# Designing a nanobody against dephospho-CoA kinase

The target is dephospho-CoA kinase from the TACK group.

Target sequence: MYENIVRYRYVALLGLPGSGKDVAADIISKELGFCQIRMSEVLSSYLSELGVVPTRESLREHGIRLRKEKGPQIIADLTYQRIIKEKAPGFVINGIRNIEEVDFFREKFGDDFISIAIYSPRKLRYLRLVQRNRSGFDRKDYRSFLRDDRVEVELFGLGNAIALADELIVNDGSIEDLKKSLLRILLI

Starting nanobody, numbered sequentially along the chain: QVQLVESGGGLVQAGASLRLSCAASGSLLTLGNGVMGWYRQAPGKQRELVAAIIIGTGRTNYADSVKGRFTISRDRAKNMVYLQMNSLKPEDTAVYYCNFRLRSYLLEYNSWGQGTQVTVSS

This is the structural model for those sequences.
Amino acid sequence: MYENIVRYRYVALLGLPGSGKDVAADIISKELGFCQIRMSEVLSSYLSELGVVPTRESLREHGIRLRKEKGPQIIADLTYQRIIKEKAPGFVINGIRNIEEVDFFREKFGDDFISIAIYSPRKLRYLRLVQRNRSGFDRKDYRSFLRDDRVEVELFGLGNAIALADELIVNDGSIEDLKKSLLRILLI
Amino acid sequence: QVQLVESGGGLVQAGASLRLSCAASGSLLTLGNGVMGWYRQAPGKQRELVAAIIIGTGRTNYADSVKGRFTISRDRAKNMVYLQMNSLKPEDTAVYYCNFRLRSYLLEYNSWGQGTQVTVSS
Repeated sequence: MYENIVRYRYVALLGLPGSGKDVAADIISKELGFCQIRMSEVLSSYLSELGVVPTRESLREHGIRLRKEKGPQIIADLTYQRIIKEKAPGFVINGIRNIEEVDFFREKFGDDFISIAIYSPRKLRYLRLVQRNRSGFDRKDYRSFLRDDRVEVELFGLGNAIALADELIVNDGSIEDLKKSLLRILLI
Repeated sequence: QVQLVESGGGLVQAGASLRLSCAASGSLLTLGNGVMGWYRQAPGKQRELVAAIIIGTGRTNYADSVKGRFTISRDRAKNMVYLQMNSLKPEDTAVYYCNFRLRSYLLEYNSWGQGTQVTVSS
């Protein structure tokens, strides 16, 4: 039996809602012992320190405002500050919204950084979101899904980040298929 | 695409040191996510990983049996990978192979050298 090498210590996951990027992040955390950093939680902590109550809408609106006022990479910078204080064998960064945030992390981590896009067909993503039925943050009807989907691409620029990712995984099969694809990229 | 040539093998006594070299050439070597490594195969045994190094980061990994005794290193300018083997034991006797590996979602490339014999006498 040979030992596996972790090829990258800093893994950015990109994907539209329902793509399976959260499942991918959990797989990486479990299999590699990586610390998962969610940029929405970094933003939520920052806003809470300023006295803002974090809701899905307040996080979205303040995220937009901060990126406009302080630059598109501002939340990535806050995330980086969290990462350098944390001791872990590696990190999976979830919740990236634009290519400028990816560029920021690549600048900081160099060859030890990879961006992986998790793609699933649009109808499959909708069915997954409906099946999860999460309260407080997800809208259930198809019209709302289509609107949110376009916002992620058009307003936040997530489409550019996905198109320019280092790797692309099509997630239209089992969790085991996704796991095999992730480990093929991240291990020797 | 990637050719690997090992050198530095030989016969030494237990406790001695030996340095293996691997000269690499080819178009895929410019990719920073490539991994170079040393494997060994003793007679009647399966080939096993000894040490590996990620070209872009320099991060290394070692088999438990060689930790603290062997050091893998690279010279990117010369496209060389080295294995410094100290405190050699008869159990280290094997053919040592240099390996280059590049893996992505859609691509898997693996190249091996022809091997160099290391024999450690008691």

All structures and binding outcomes here come from computation, not from measurement.

Candidate 1. Gly56 to Asp and Thr57 to Ile, both in the nanobody's CDR2, leave predicted affinity about the same. Asp56 forms a salt bridge with the target's Arg7 but also sits near its Asp111, where the like charges may cancel the gain. Ile57 keeps threonine's contact with the target's Asp112 and extends it to Asp111, while two backbone hydrogen bonds disappear in CDR3. The starting design remains the parent.

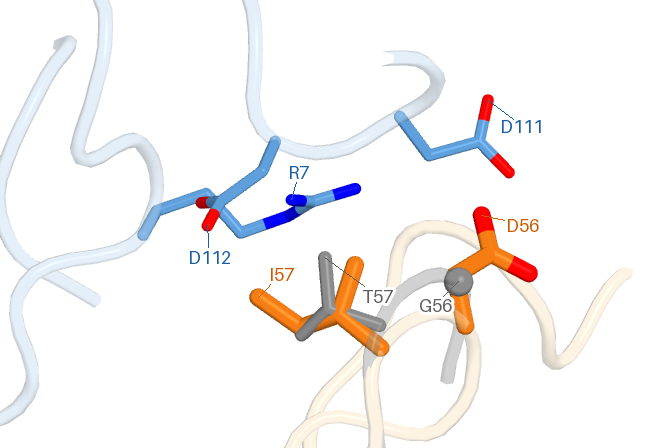
Gly56 to Asp and Thr57 to Ile near the target's Arg7, Asp111 and Asp112, with old side chains in gray, new ones in orange and target residues in blue. In every panel, a dashed line is a polar contact in that particular model; the discussion ignores those that don't recur across predictions.

Candidate 2. With Gly32 to Ser and Val35 to Thr in CDR1, predicted affinity is higher. Gly32 only grazes the target's Asp111, whereas serine rests against it and forms a hydrogen bond. Threonine, close to valine in shape, still touches the target's Ile188 and adds a hydrogen bond to its Arg7. Small hydroxyl side chains seem to suit these charged partners, though either substitution could account for the gain. Both enter the new parent.

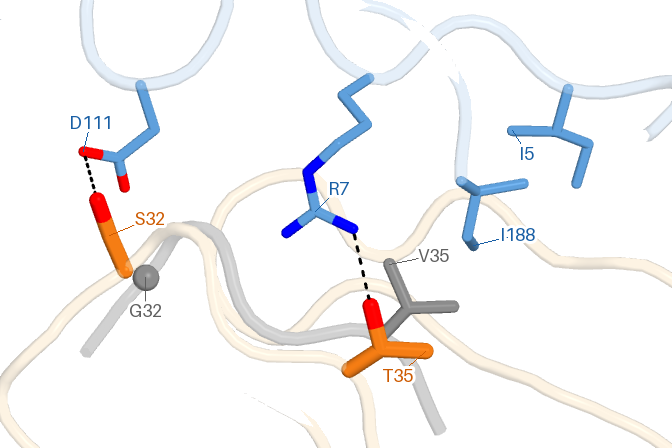
Gly32 to Ser and Val35 to Thr, with the target's Ile5, Arg7, Asp111 and Ile188.

Candidate 3. Arg59 to Glu, in CDR2, ranks far lower, and no reliable binding pose emerges. The parent's arginine forms a salt bridge with the target's Asp112, hydrogen bonds to the backbone of its Val6 and lies against its Arg9. Reversing the charge might ease repulsion from Arg9, but it probably costs more by setting one acid against another at Asp112. Arg59 stays.

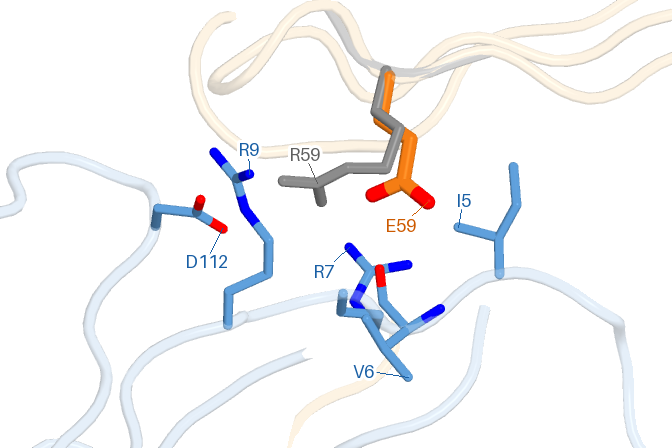
Arg59 to Glu laid onto the parent's pose, near the target's Val6, Arg9 and Asp112.

Candidate 4. Thr57 to Asn in CDR2, together with Tyr105 to Trp in CDR3, is predicted to bind much more weakly and cannot be placed with confidence. In the parent, Thr57 touches the target's Asp111 and Asp112, and Tyr105 nestles against its Leu168, Ile169, Ser181 and Ile185. Tryptophan may be too bulky for that largely hydrophobic site, but the asparagine could also be responsible. Neither is kept.

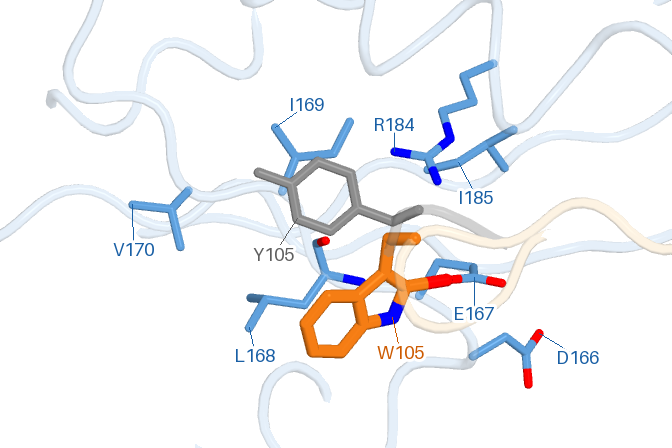
Tyr105 to Trp, with target residues including Leu168, Ile169 and Ile185.

Candidate 5. For Ser104 to Pro in CDR3, predicted affinity is far lower, with no dependable pose. Ser104 makes a hydrogen bond to the target's Arg184 through its backbone. Proline lacks an amide hydrogen and restricts backbone angles, so it may disrupt that bond or bend the loop just before Tyr105. The parent keeps its serine.

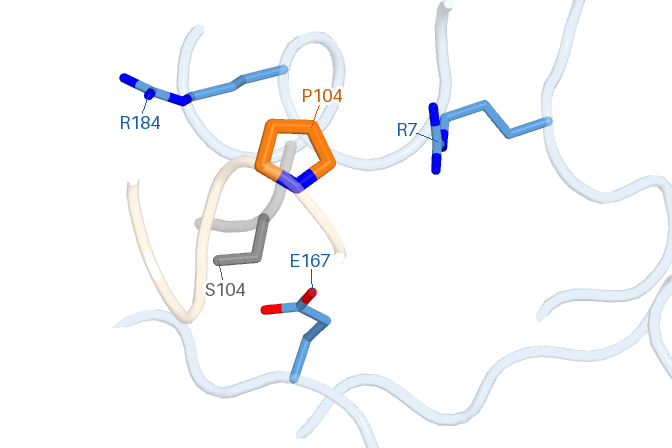
Ser104 to Pro, with the target's Arg7, Glu167 and Arg184.

Candidate 6. Pairing Thr57 to Ser in CDR2 with Arg101 to Phe in CDR3 is predicted to destabilize the complex severely, leaving its geometry uncertain. Serine removes a methyl group from the residue touching the target's Asp111 and Asp112. Phenylalanine removes a positive charge near the target's Arg7, which looks helpful on paper. The parent's contacts do not readily explain so large a drop, and both substitutions are discarded.

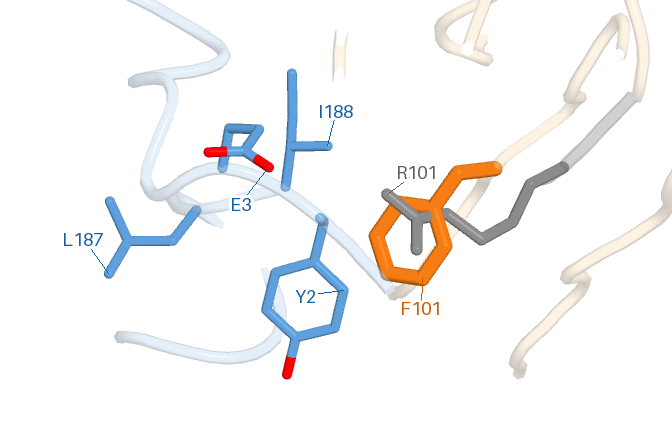
Arg101 to Phe, with the target's Tyr2, Glu3, Leu187 and Ile188.

Candidate 7. Ile54 to Thr in CDR2 and Ser104 to Lys in CDR3 rank far below the parent and yield no trustworthy pose. Ile54 makes a hydrophobic contact with the target's Ile188, which the smaller, more polar threonine could weaken. Lysine, meanwhile, puts a positive charge on a residue that bonds to the target's Arg184. Either could explain the result, and the parent stands.

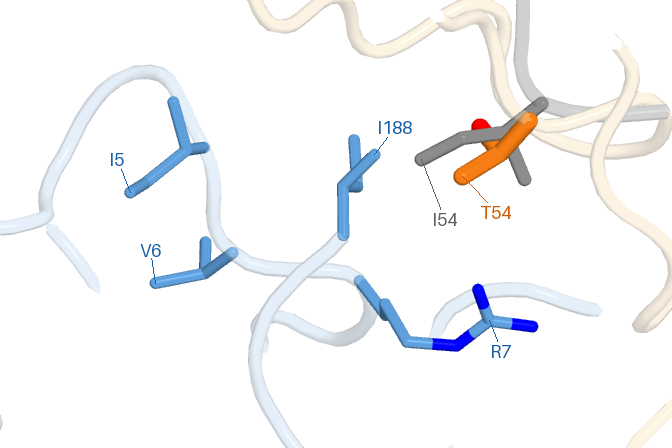
Ile54 to Thr, with the target's Ile5, Val6, Arg7 and Ile188.

Candidate 8. The combination of Ile54 to Asn and Tyr105 to Val has much lower predicted affinity and no credible placement on the target. Asparagine brings a polar amide to the contact with the target's Ile188. Valine is hydrophobic, but probably too short to cover the target's Leu168, Ile169 and Ile185 as a ring does. The two effects cannot be separated, and neither substitution is carried forward.

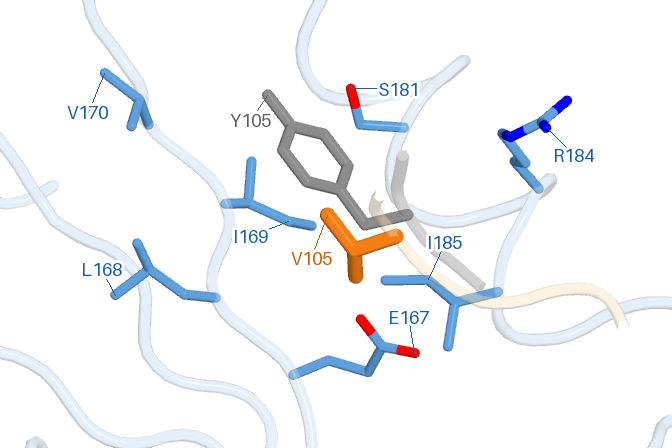
Tyr105 to Val laid onto the parent's pose, near the target's Leu168, Ile169, Ser181 and Ile185.

Candidate 9. Changing Glu108 to Pro in CDR3 is predicted to weaken binding sharply, and the pose becomes unreliable. Glu108 forms a salt bridge with the target's Arg184. Proline cannot supply that charge and may distort the loop as well, so this candidate alone cannot show which matters more. Glu108 is retained.

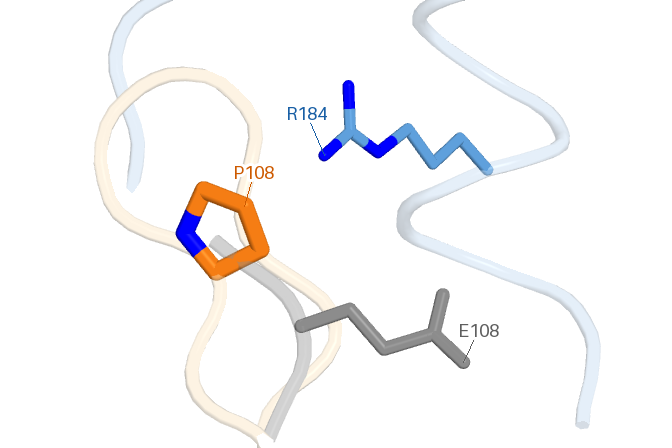
Glu108 to Pro beside the target's Arg184.

Candidate 10. Asn33 to Tyr, in CDR1, ranks far lower, with no convincing model of the complex. The parent's Asn33 hydrogen bonds to the target's Arg7 through its backbone, which tyrosine could do in principle, so the contact alone does not explain the loss. The large ring may crowd the interface or reshape the loop. Asn33 stays.

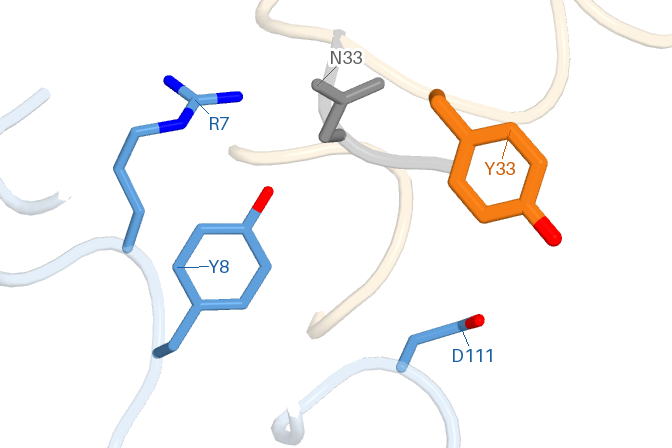
Asn33 to Tyr laid onto the parent's pose, near the target's Arg7, Tyr8 and Asp111.

Candidate 11. With Thr35 to Ser in CDR1 and Arg59 to Asp in CDR2, the nanobody is predicted to bind far more weakly and has no well-defined pose. Serine retains a hydroxyl for the target's Arg7 but offers less surface to its Ile188. Aspartate gives up the salt bridge to the target's Asp112. Candidate 3 makes this charge reversal the likelier cause, although serine may contribute. The parent is unchanged.

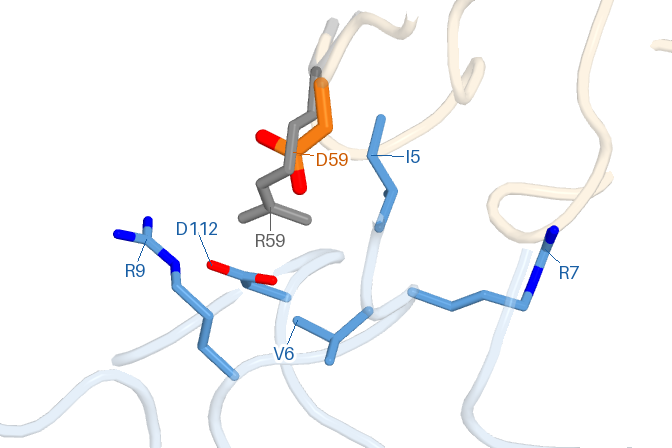
Arg59 to Asp laid onto the parent's pose, near the target's Val6, Arg9 and Asp112.

Candidate 12. Asn61 to Arg, in CDR2, is predicted to stabilize the complex greatly. Asparagine touches only the target's Ile5. Arginine keeps that contact, reaches the target's Ile188 and hydrogen bonds to its backbone, while the nanobody's Arg59 also comes to rest against Ile188. A long hydrocarbon stem with a hydrogen-bonding tip appears well matched to two isoleucines and an accessible backbone. This candidate becomes the parent.

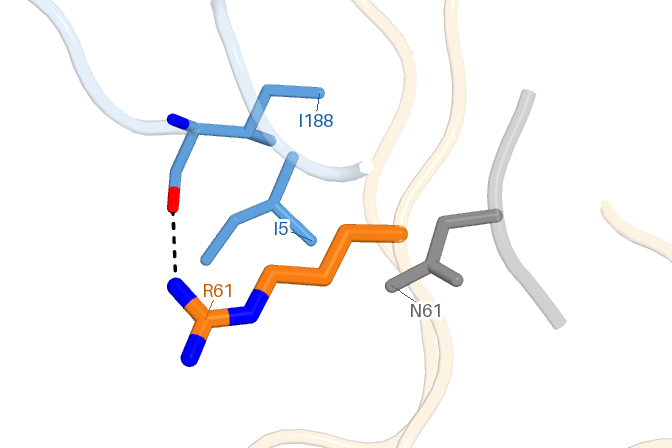
Asn61 to Arg, with the target's Ile5 and Ile188.

Candidate 13. Predicted affinity is lower for Tyr105 to Asp in CDR3. Aspartate hydrogen bonds to the target's Ser181, still touches Ile185 and preserves the backbone bond to Arg184. However, it loses tyrosine's packing against the target's Leu168 and Ile169, along with hydrogen bonds to Glu167 and the Val170 backbone. One new polar contact seems a poor exchange for the ring's reach, and Tyr105 remains.

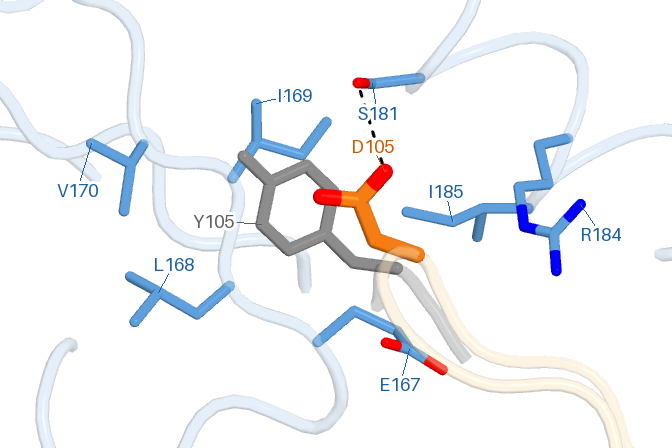
Tyr105 to Asp, with target residues including Leu168, Ile169, Val170, Ser181 and Ile185.

Candidate 14. Glu108 to Gln in CDR3 ranks much lower than the parent. Glutamine still lies against the target's Arg184, but the salt bridge is gone, and the nanobody's Arg59 slips off the target's Ile188. Because glutamine is nearly the same shape as glutamate, the result points to the negative charge as the useful feature, which also fits the proline result. The substitution is dropped.

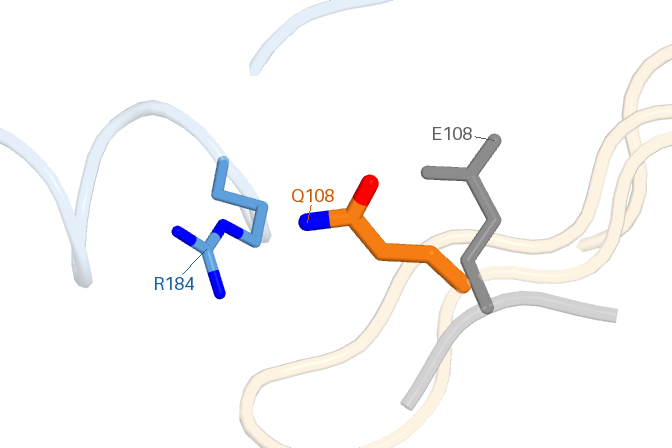
Glu108 to Gln beside the target's Arg184.

Candidate 15. The nanobody carrying Leu106 to Arg in CDR3 is predicted to bind more tightly. Both side chains merely brush the target's Arg184, and the nanobody's Arg59 loses its contacts with the target's Ile188 and Val6 backbone, so the contacts do not account for the gain. Arginine may simply suit a position at the interface's edge better than a greasy leucine. Arg106 joins the parent.

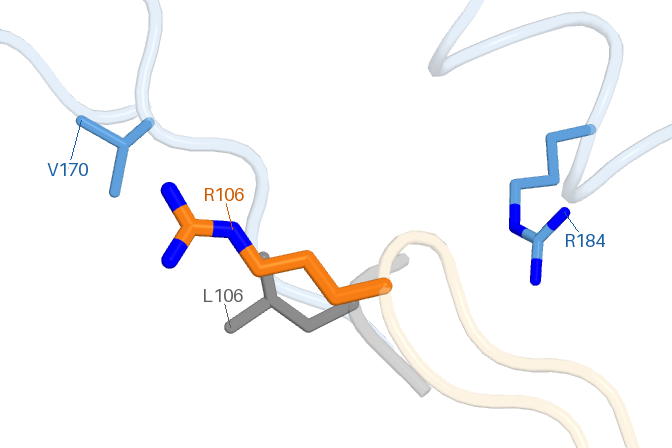
Leu106 to Arg, with the target's Val170 and Arg184.

Candidate 16. Glu108 to Gln, now alongside Arg106, gives lower predicted affinity. The salt bridge is lost again, and this time glutamine hardly meets the target's Arg184. The nanobody's Arg59 picks up contacts with the target's Ile5 and Val6 backbone, apparently too little to compensate. The preference for glutamate holds in both parents, so Glu108 stays.

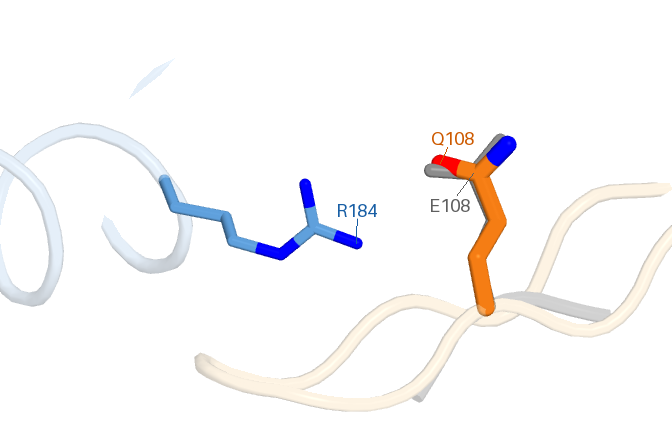
Glu108 to Gln in the Arg106 background, beside the target's Arg184.

The best design overall is candidate 15, which carries Gly32 to Ser, Val35 to Thr, Asn61 to Arg and Leu106 to Arg. It ranks far higher than the starting nanobody, and its predicted interface is moderately confident.

Final sequence: QVQLVESGGGLVQAGASLRLSCAASGSLLTLSNGTMGWYRQAPGKQRELVAAIIIGTGRTRYADSVKGRFTISRDRAKNMVYLQMNSLKPEDTAVYYCNFRLRSYRLEYNSWGQGTQVTVSS

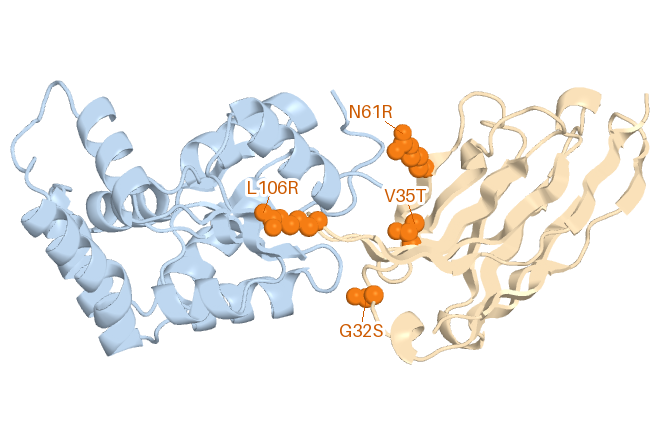
The whole final complex, with the target in pale blue, the nanobody in pale orange and side chains that differ from the start as orange spheres.

On one side of the site, the predictions favor a CDR3 built around the target's Arg184 and the hydrophobic patch beside it. That means a negative charge at nanobody position 108, a backbone at Ser104 that can bond to Arg184, and tyrosine at 105 to cover the target's Leu168, Ile169 and Ile185. Arginine is preferred to leucine at 106, for unclear reasons.

On the other side, they favor a long arginine at nanobody position 61 to span the target's Ile5 and Ile188, with hydrophobic Ile54 also touching Ile188. The target's acidic Asp111 and Asp112 are met by the nanobody's Arg76, in the framework, and Arg59, respectively. The small hydroxyl side chains of Ser32 and Thr35, favored as a pair, bond to the target's Asp111 and Arg7.

The predictions argue against an acid at nanobody position 59 or 105, loss of the charge at 108, proline at 104 or 108, and a bulky tyrosine at 33. Polar replacements for Ile54, and tryptophan or valine at 105, also look risky, though that evidence comes only from paired substitutions.